Engineer: The target is a nucleotidyltransferase from Actinomycetota, possibly one domain of it: MNAPRPALVEQGFDGAPRVVNRQLVAVVREEWRVVDRWWTEEPVDRRYFDVVLESGQNVCVYRDQEASSWFTQNA

The starting binder is an antibody Fv: VH: QVQLVQSGAEVKKPGASVKVSCKAFGYTFTDYGIHWVRQAPGQGLEWVGWINPKSGRTNYAQKFQGRVTMTRDTSISTAYMELSRLRSDDTAVYYCARDERSYNPFDIWGQGTMVTVSS VL: DIQMTQSPSSVSASVGDRVTIACRASESVYIFLNWYQQRPGKAPQLLIYAANKLQSGVPSRFSGSGSGTDFTLTINSLQPEDFATYYCQQTFKQTVTFGGGTKLEIK

How does it sit?

Analyst: All structures and binding outcomes here are computed, not measured. Numbering runs sequentially along each chain, and binder residues are marked heavy or light.

Target Phe13 lies among heavy His35, Trp50 and Asn104 and light Val96. Light Tyr30, Ile31, Phe32 and Phe92 cover a patch formed by target Arg18, Val19 and Leu24. Heavy Arg101 reaches the backbone of target Val28, and heavy Arg57 sits near target Arg47.

Engineer: What consequence do heavy p.Ile34Met, heavy p.Arg57Glu and light p.Phe32Trp together have for binding?

Analyst: Predicted binding becomes stronger, making this the parent sequence on which the next step builds. Heavy Glu57 turns a like-charge pairing with target Arg47 into a salt bridge. Light Trp32 offers a larger ring to the same target Arg18 and Leu24, while heavy position 34 still makes no lasting contact. The charge reversal and larger ring plausibly help, but this step cannot apportion credit.

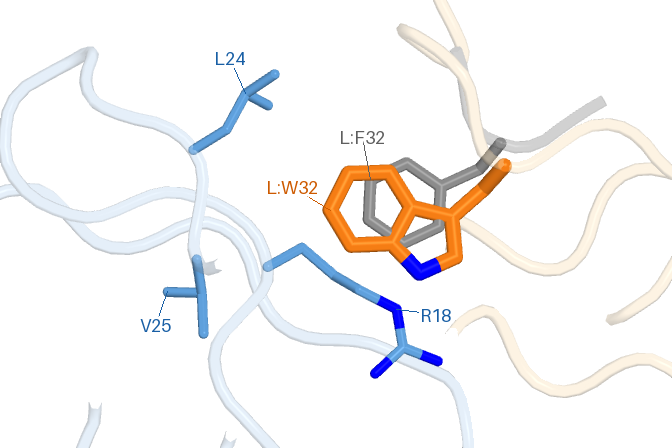
Light p.Phe32Trp, with the old side chain gray, the new one orange, and target Arg18, Leu24 and Val25 blue. Dashes in these pictures mark polar contacts in a single prediction; only those that persist from model to model count as bonds in the text.

Engineer: Evaluate the effect of heavy p.Tyr103Phe on affinity.

Analyst: Modelled affinity increases, and the swap is kept. Tyrosine only grazes target Ala26, whereas phenylalanine rests against it, perhaps settling more easily without a hydroxyl to accommodate. Nearby, heavy Ser102 gains a hydrogen bond to the target Val28 backbone, and heavy Asn104 gains one to target Asp14.

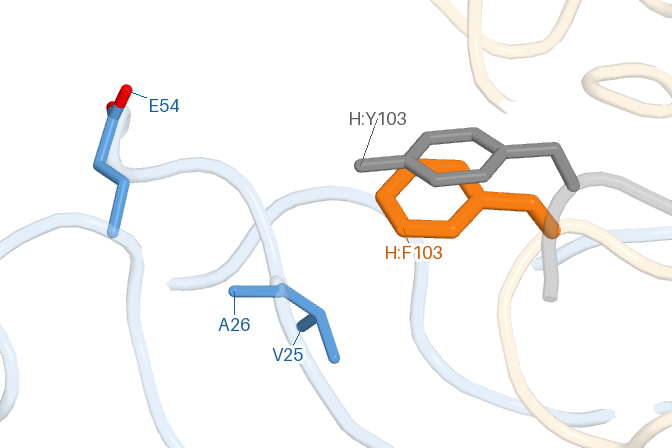
Heavy p.Tyr103Phe with target Val25, Ala26 and Glu54.

Engineer: Do heavy p.Asp99Thr, heavy p.Arg101Val and light p.Trp32Tyr bring stronger binding than the parent sequence has?

Analyst: No, predicted binding weakens, so none is kept. Heavy Val101 lacks arginine's contact with target Val28, and the loop loses the packing and hydrogen bonds just gained. The other two positions keep their contacts. A loosened heavy loop may be responsible, but no swap is isolated.

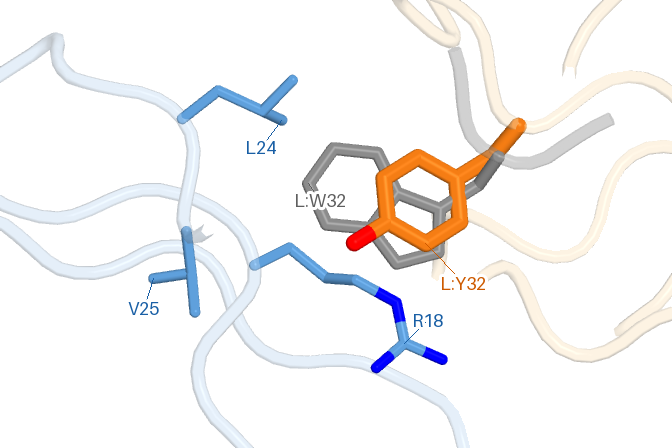
Light p.Trp32Tyr with target Arg18, Leu24 and Val25.

Engineer: With heavy p.Asn59Ile, heavy p.Ser102Leu and light p.Phe92Asp, would the binder hold on more firmly?

Analyst: No, it is predicted to hold far less firmly, and the parent sequence stands. Heavy Ile59 cannot make asparagine's hydrogen bond to the target Phe13 backbone. Heavy Leu102 trades the bond to target Val28 for contacts with target Arg18, Val25 and Ala26. Light Asp92 gives up aromatic packing against target Glu10, Arg18 and Val19 and puts a negative charge beside that glutamate. The salt bridge to target Arg47 also goes. Any of these could contribute.

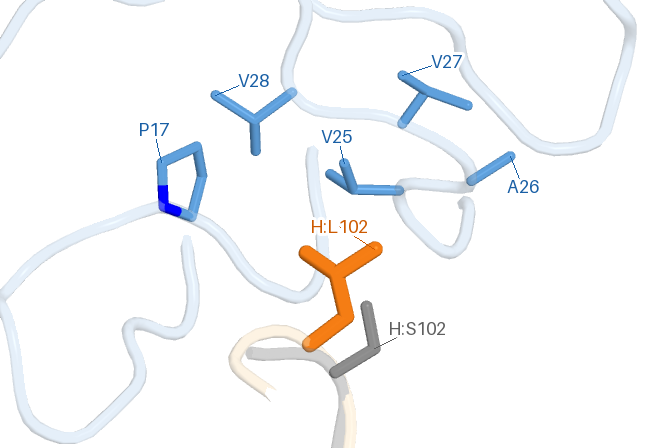
Heavy p.Ser102Leu, with the old binder laid onto the new pose, beside target Pro17 and Val25 through Val28.

Engineer: Can light p.Lys93Gly be regarded as beneficial for engaging the target?

Analyst: Yes, it is predicted to be beneficial, and it joins the parent sequence. Both residues make a backbone-to-backbone hydrogen bond with target Phe13, and lysine's initial salt bridge to target Glu10 is already absent before this swap. Glycine may let the loop relax, but the contacts do not explain the gain.

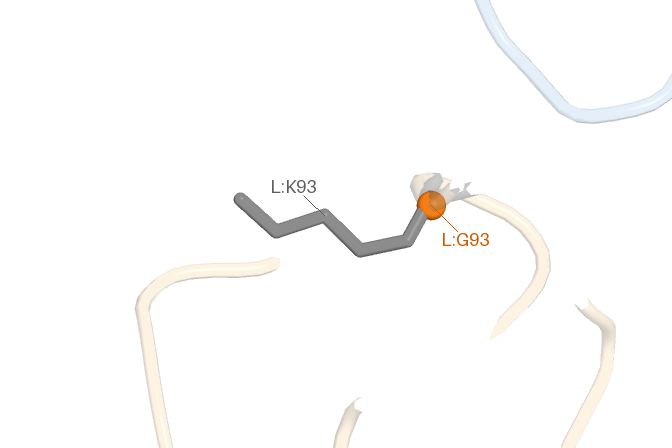
Light p.Lys93Gly, with no target residue close enough to draw.

Engineer: Does heavy p.Arg101Ile leave binding intact?

Analyst: Yes, computed binding is essentially untouched. Isoleucine preserves the packing against target Val28 and Glu31 and adds target Ala16, suggesting that packing matters more here than charge. With no clear gain, arginine stays.

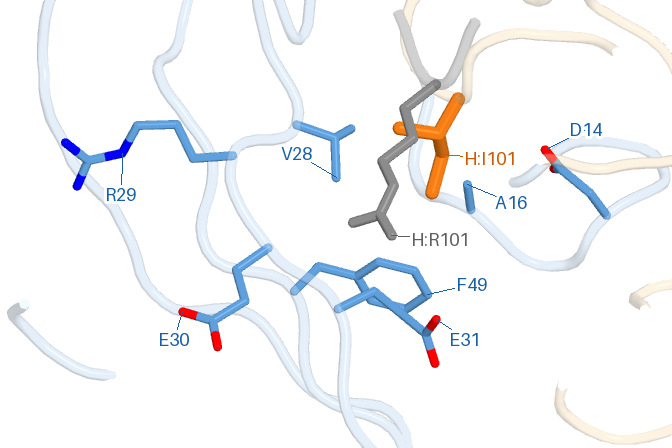
Heavy p.Arg101Ile with target residues including Ala16, Val28 and Glu31.

Engineer: What does heavy p.Ser102Thr do to binding?

Analyst: Predicted binding is about unchanged, so serine stays. Threonine also carries a hydroxyl and keeps the hydrogen bond to the target Val28 backbone. Its added contact with target Val27 brings no evident benefit.

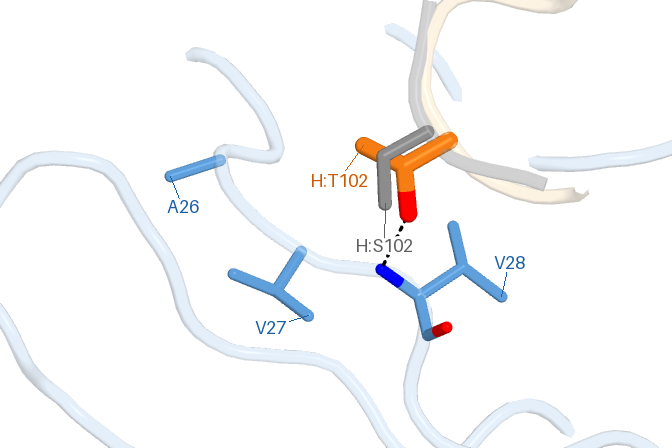
Heavy p.Ser102Thr with target Ala26, Val27 and Val28.

Engineer: Evaluate the effect of light p.Thr91Leu on affinity.

Analyst: Expected affinity decreases sharply, and the swap is dropped. Leucine keeps the backbone hydrogen bond to target Arg18 and adds contact with target Phe13, but heavy Ser102 and Asn104 lose their bonds to target Val28 and Asp14. Extra bulk beside the target's ring may displace the heavy loop.

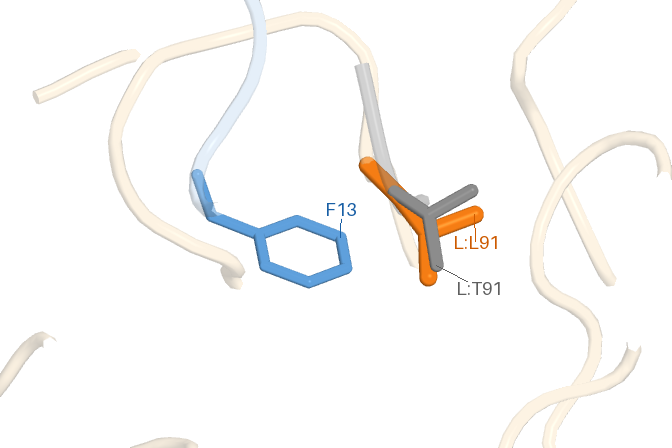
Light p.Thr91Leu with target Phe13.

Engineer: Do heavy p.Arg101Lys, heavy p.Asn104Asp and light p.Tyr30Phe bring about stronger binding?

Analyst: No, modelled binding weakens greatly, and all are discarded. Heavy Lys101 loses hold of target Val28 and Glu31. Heavy Asp104 forms a salt bridge with target Arg18, but faces the like-charged target Asp14, where asparagine makes a hydrogen bond. Light Phe30 lacks the hydroxyl that bonds to target Glu10. The separate costs are unresolved.

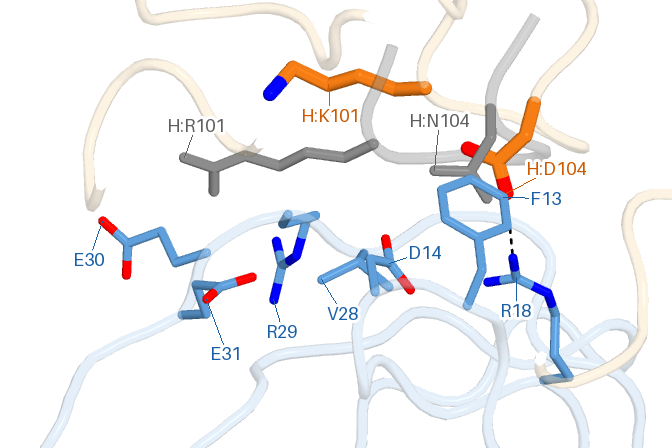
Heavy p.Asn104Asp and p.Arg101Lys with target residues including Asp14, Arg18, Val28 and Glu31.

Engineer: Would the binder hold more firmly with light p.Trp32Ser?

Analyst: No, less firmly by prediction, so tryptophan remains. Serine appears too small to reach target Arg18 and Leu24, which the broad ring covers.

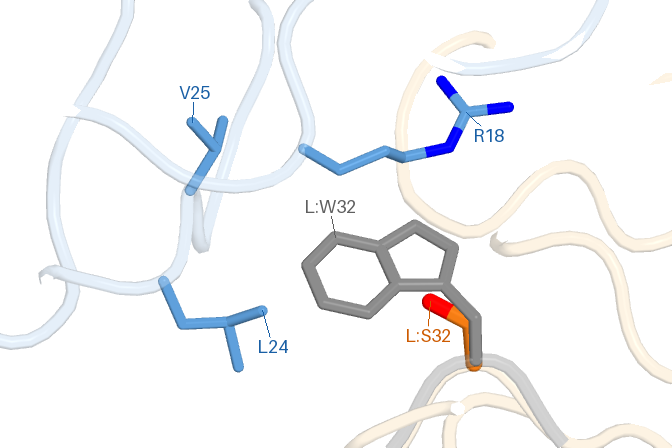
Light p.Trp32Ser with target Arg18, Leu24 and Val25.

Engineer: Is heavy p.Arg101Gln beneficial for engagement?

Analyst: No, it is computed to be detrimental and is not kept. Glutamine still touches target Val28 but loses target Glu31. Arginine and the lone isoleucine swap each cover both, so that span may be what counts.

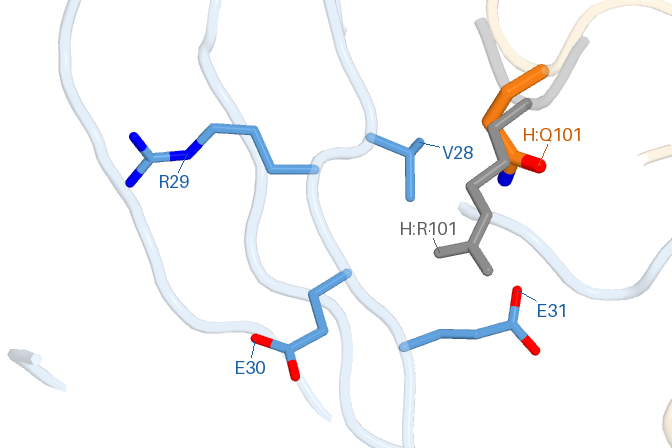
Heavy p.Arg101Gln with target Val28 through Glu31.

Engineer: Does heavy p.Phe103Tyr leave binding intact?

Analyst: No, it impairs predicted binding, so phenylalanine stays. Tyrosine keeps contact with target Ala26 and adds hydrogen bonds to the backbone of target Val25 and Ala26. However, light Tyr30 and Phe92 lose target Glu10, and light Ile31 loses target Leu24. The new bonds apparently do not repay those losses or the cost of stripping water from a hydroxyl.

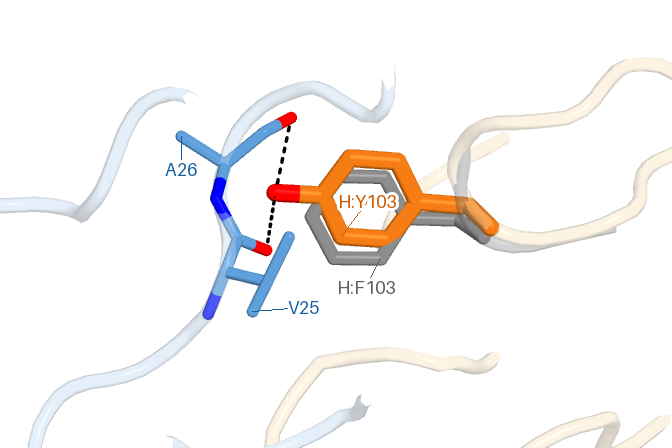
Heavy p.Phe103Tyr with target Val25 and Ala26.

Engineer: What consequence does light p.Trp32Phe have?

Analyst: Modelled binding becomes weaker, and the parent sequence stands. Both rings lie against target Arg18 and Leu24, so tryptophan's advantage probably comes from its greater surface. This supports a contribution from tryptophan in the first step.

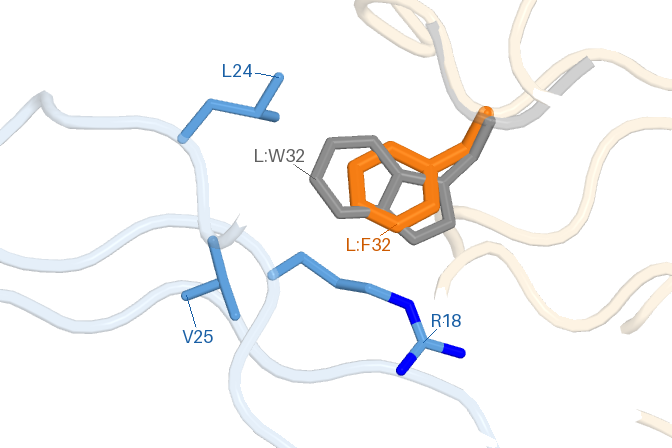
Light p.Trp32Phe with target Arg18, Leu24 and Val25.

Engineer: Evaluate heavy p.Arg101Ile, heavy p.Phe103Tyr and light p.Trp32Phe together.

Analyst: Predicted affinity decreases greatly, so none carries forward. Light Phe32 keeps its partners, but heavy Ile101 loses target Glu31 and only brushes target Val28, while heavy Tyr103 scarcely meets target Ala26. Two swaps are unfavorable singly, and isoleucine's packing seems to depend on its surroundings.

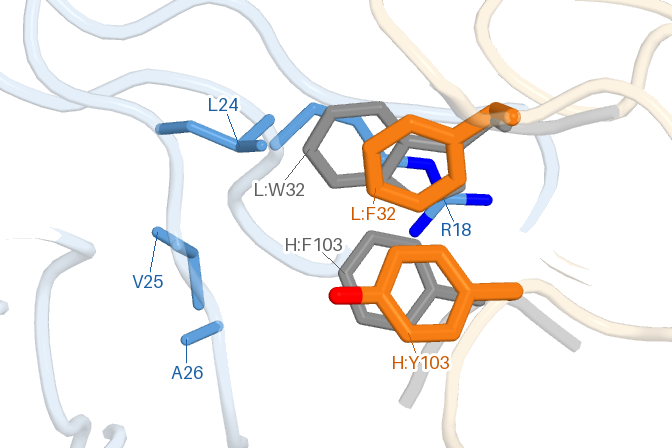
Light p.Trp32Phe and heavy p.Phe103Tyr with target Arg18, Leu24, Val25 and Ala26.

Engineer: Does heavy p.Asn104Ser bring stronger binding than the parent sequence has?

Analyst: No, computed binding weakens, and asparagine stays. Serine still touches target Phe13 but loses the hydrogen bonds to target Asp14 and Arg18, probably being too short to bridge them. Heavy Ser102 and Phe103 also lose their contacts.

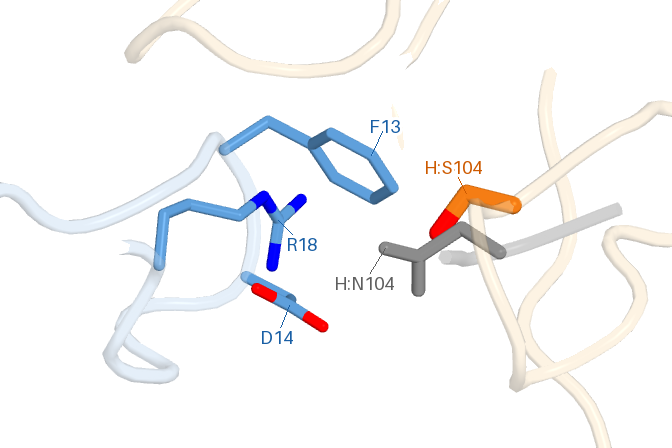
Heavy p.Asn104Ser with target Phe13, Asp14 and Arg18.

Engineer: Which design is best overall?

Analyst: The one carrying heavy p.Ile34Met, p.Arg57Glu and p.Tyr103Phe with light p.Phe32Trp and p.Lys93Gly. It is predicted to bind far better than the start, with a confidently modelled interface.

Its sequence is: VH: QVQLVQSGAEVKKPGASVKVSCKAFGYTFTDYGMHWVRQAPGQGLEWVGWINPKSGETNYAQKFQGRVTMTRDTSISTAYMELSRLRSDDTAVYYCARDERSFNPFDIWGQGTMVTVSS VL: DIQMTQSPSSVSASVGDRVTIACRASESVYIWLNWYQQRPGKAPQLLIYAANKLQSGVPSRFSGSGSGTDFTLTINSLQPEDFATYYCQQTFGQTVTFGGGTKLEIK

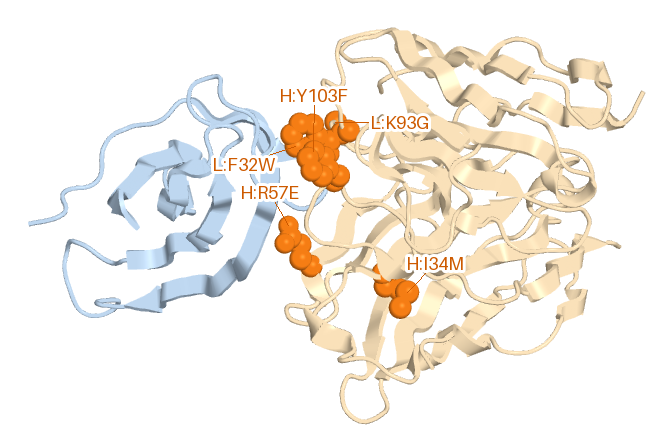
The final complex, with the target pale blue, the binder pale orange, and side chains that differ from the start as orange spheres.

Engineer: What does this target want from a binder?

Analyst: The predictions favor enclosing target Phe13 with heavy His35, Trp50 and Asn104 and light Val96, and covering target Arg18 and Leu24 with tryptophan at light 32. Along the heavy loop, they favor a side chain at 101 that spans target Val28 and Glu31, a small hydroxyl residue at 102, phenylalanine at 103, and a neutral amide at 104 between the target's opposite charges. Glycine suits light 93. An acid at heavy 57 and an aromatic at light 92 look useful, though neither is tested alone.

They disfavor leucine's bulk at light 91, smaller side chains at light 32, and swaps that gain a local contact while loosening the rest of the interface.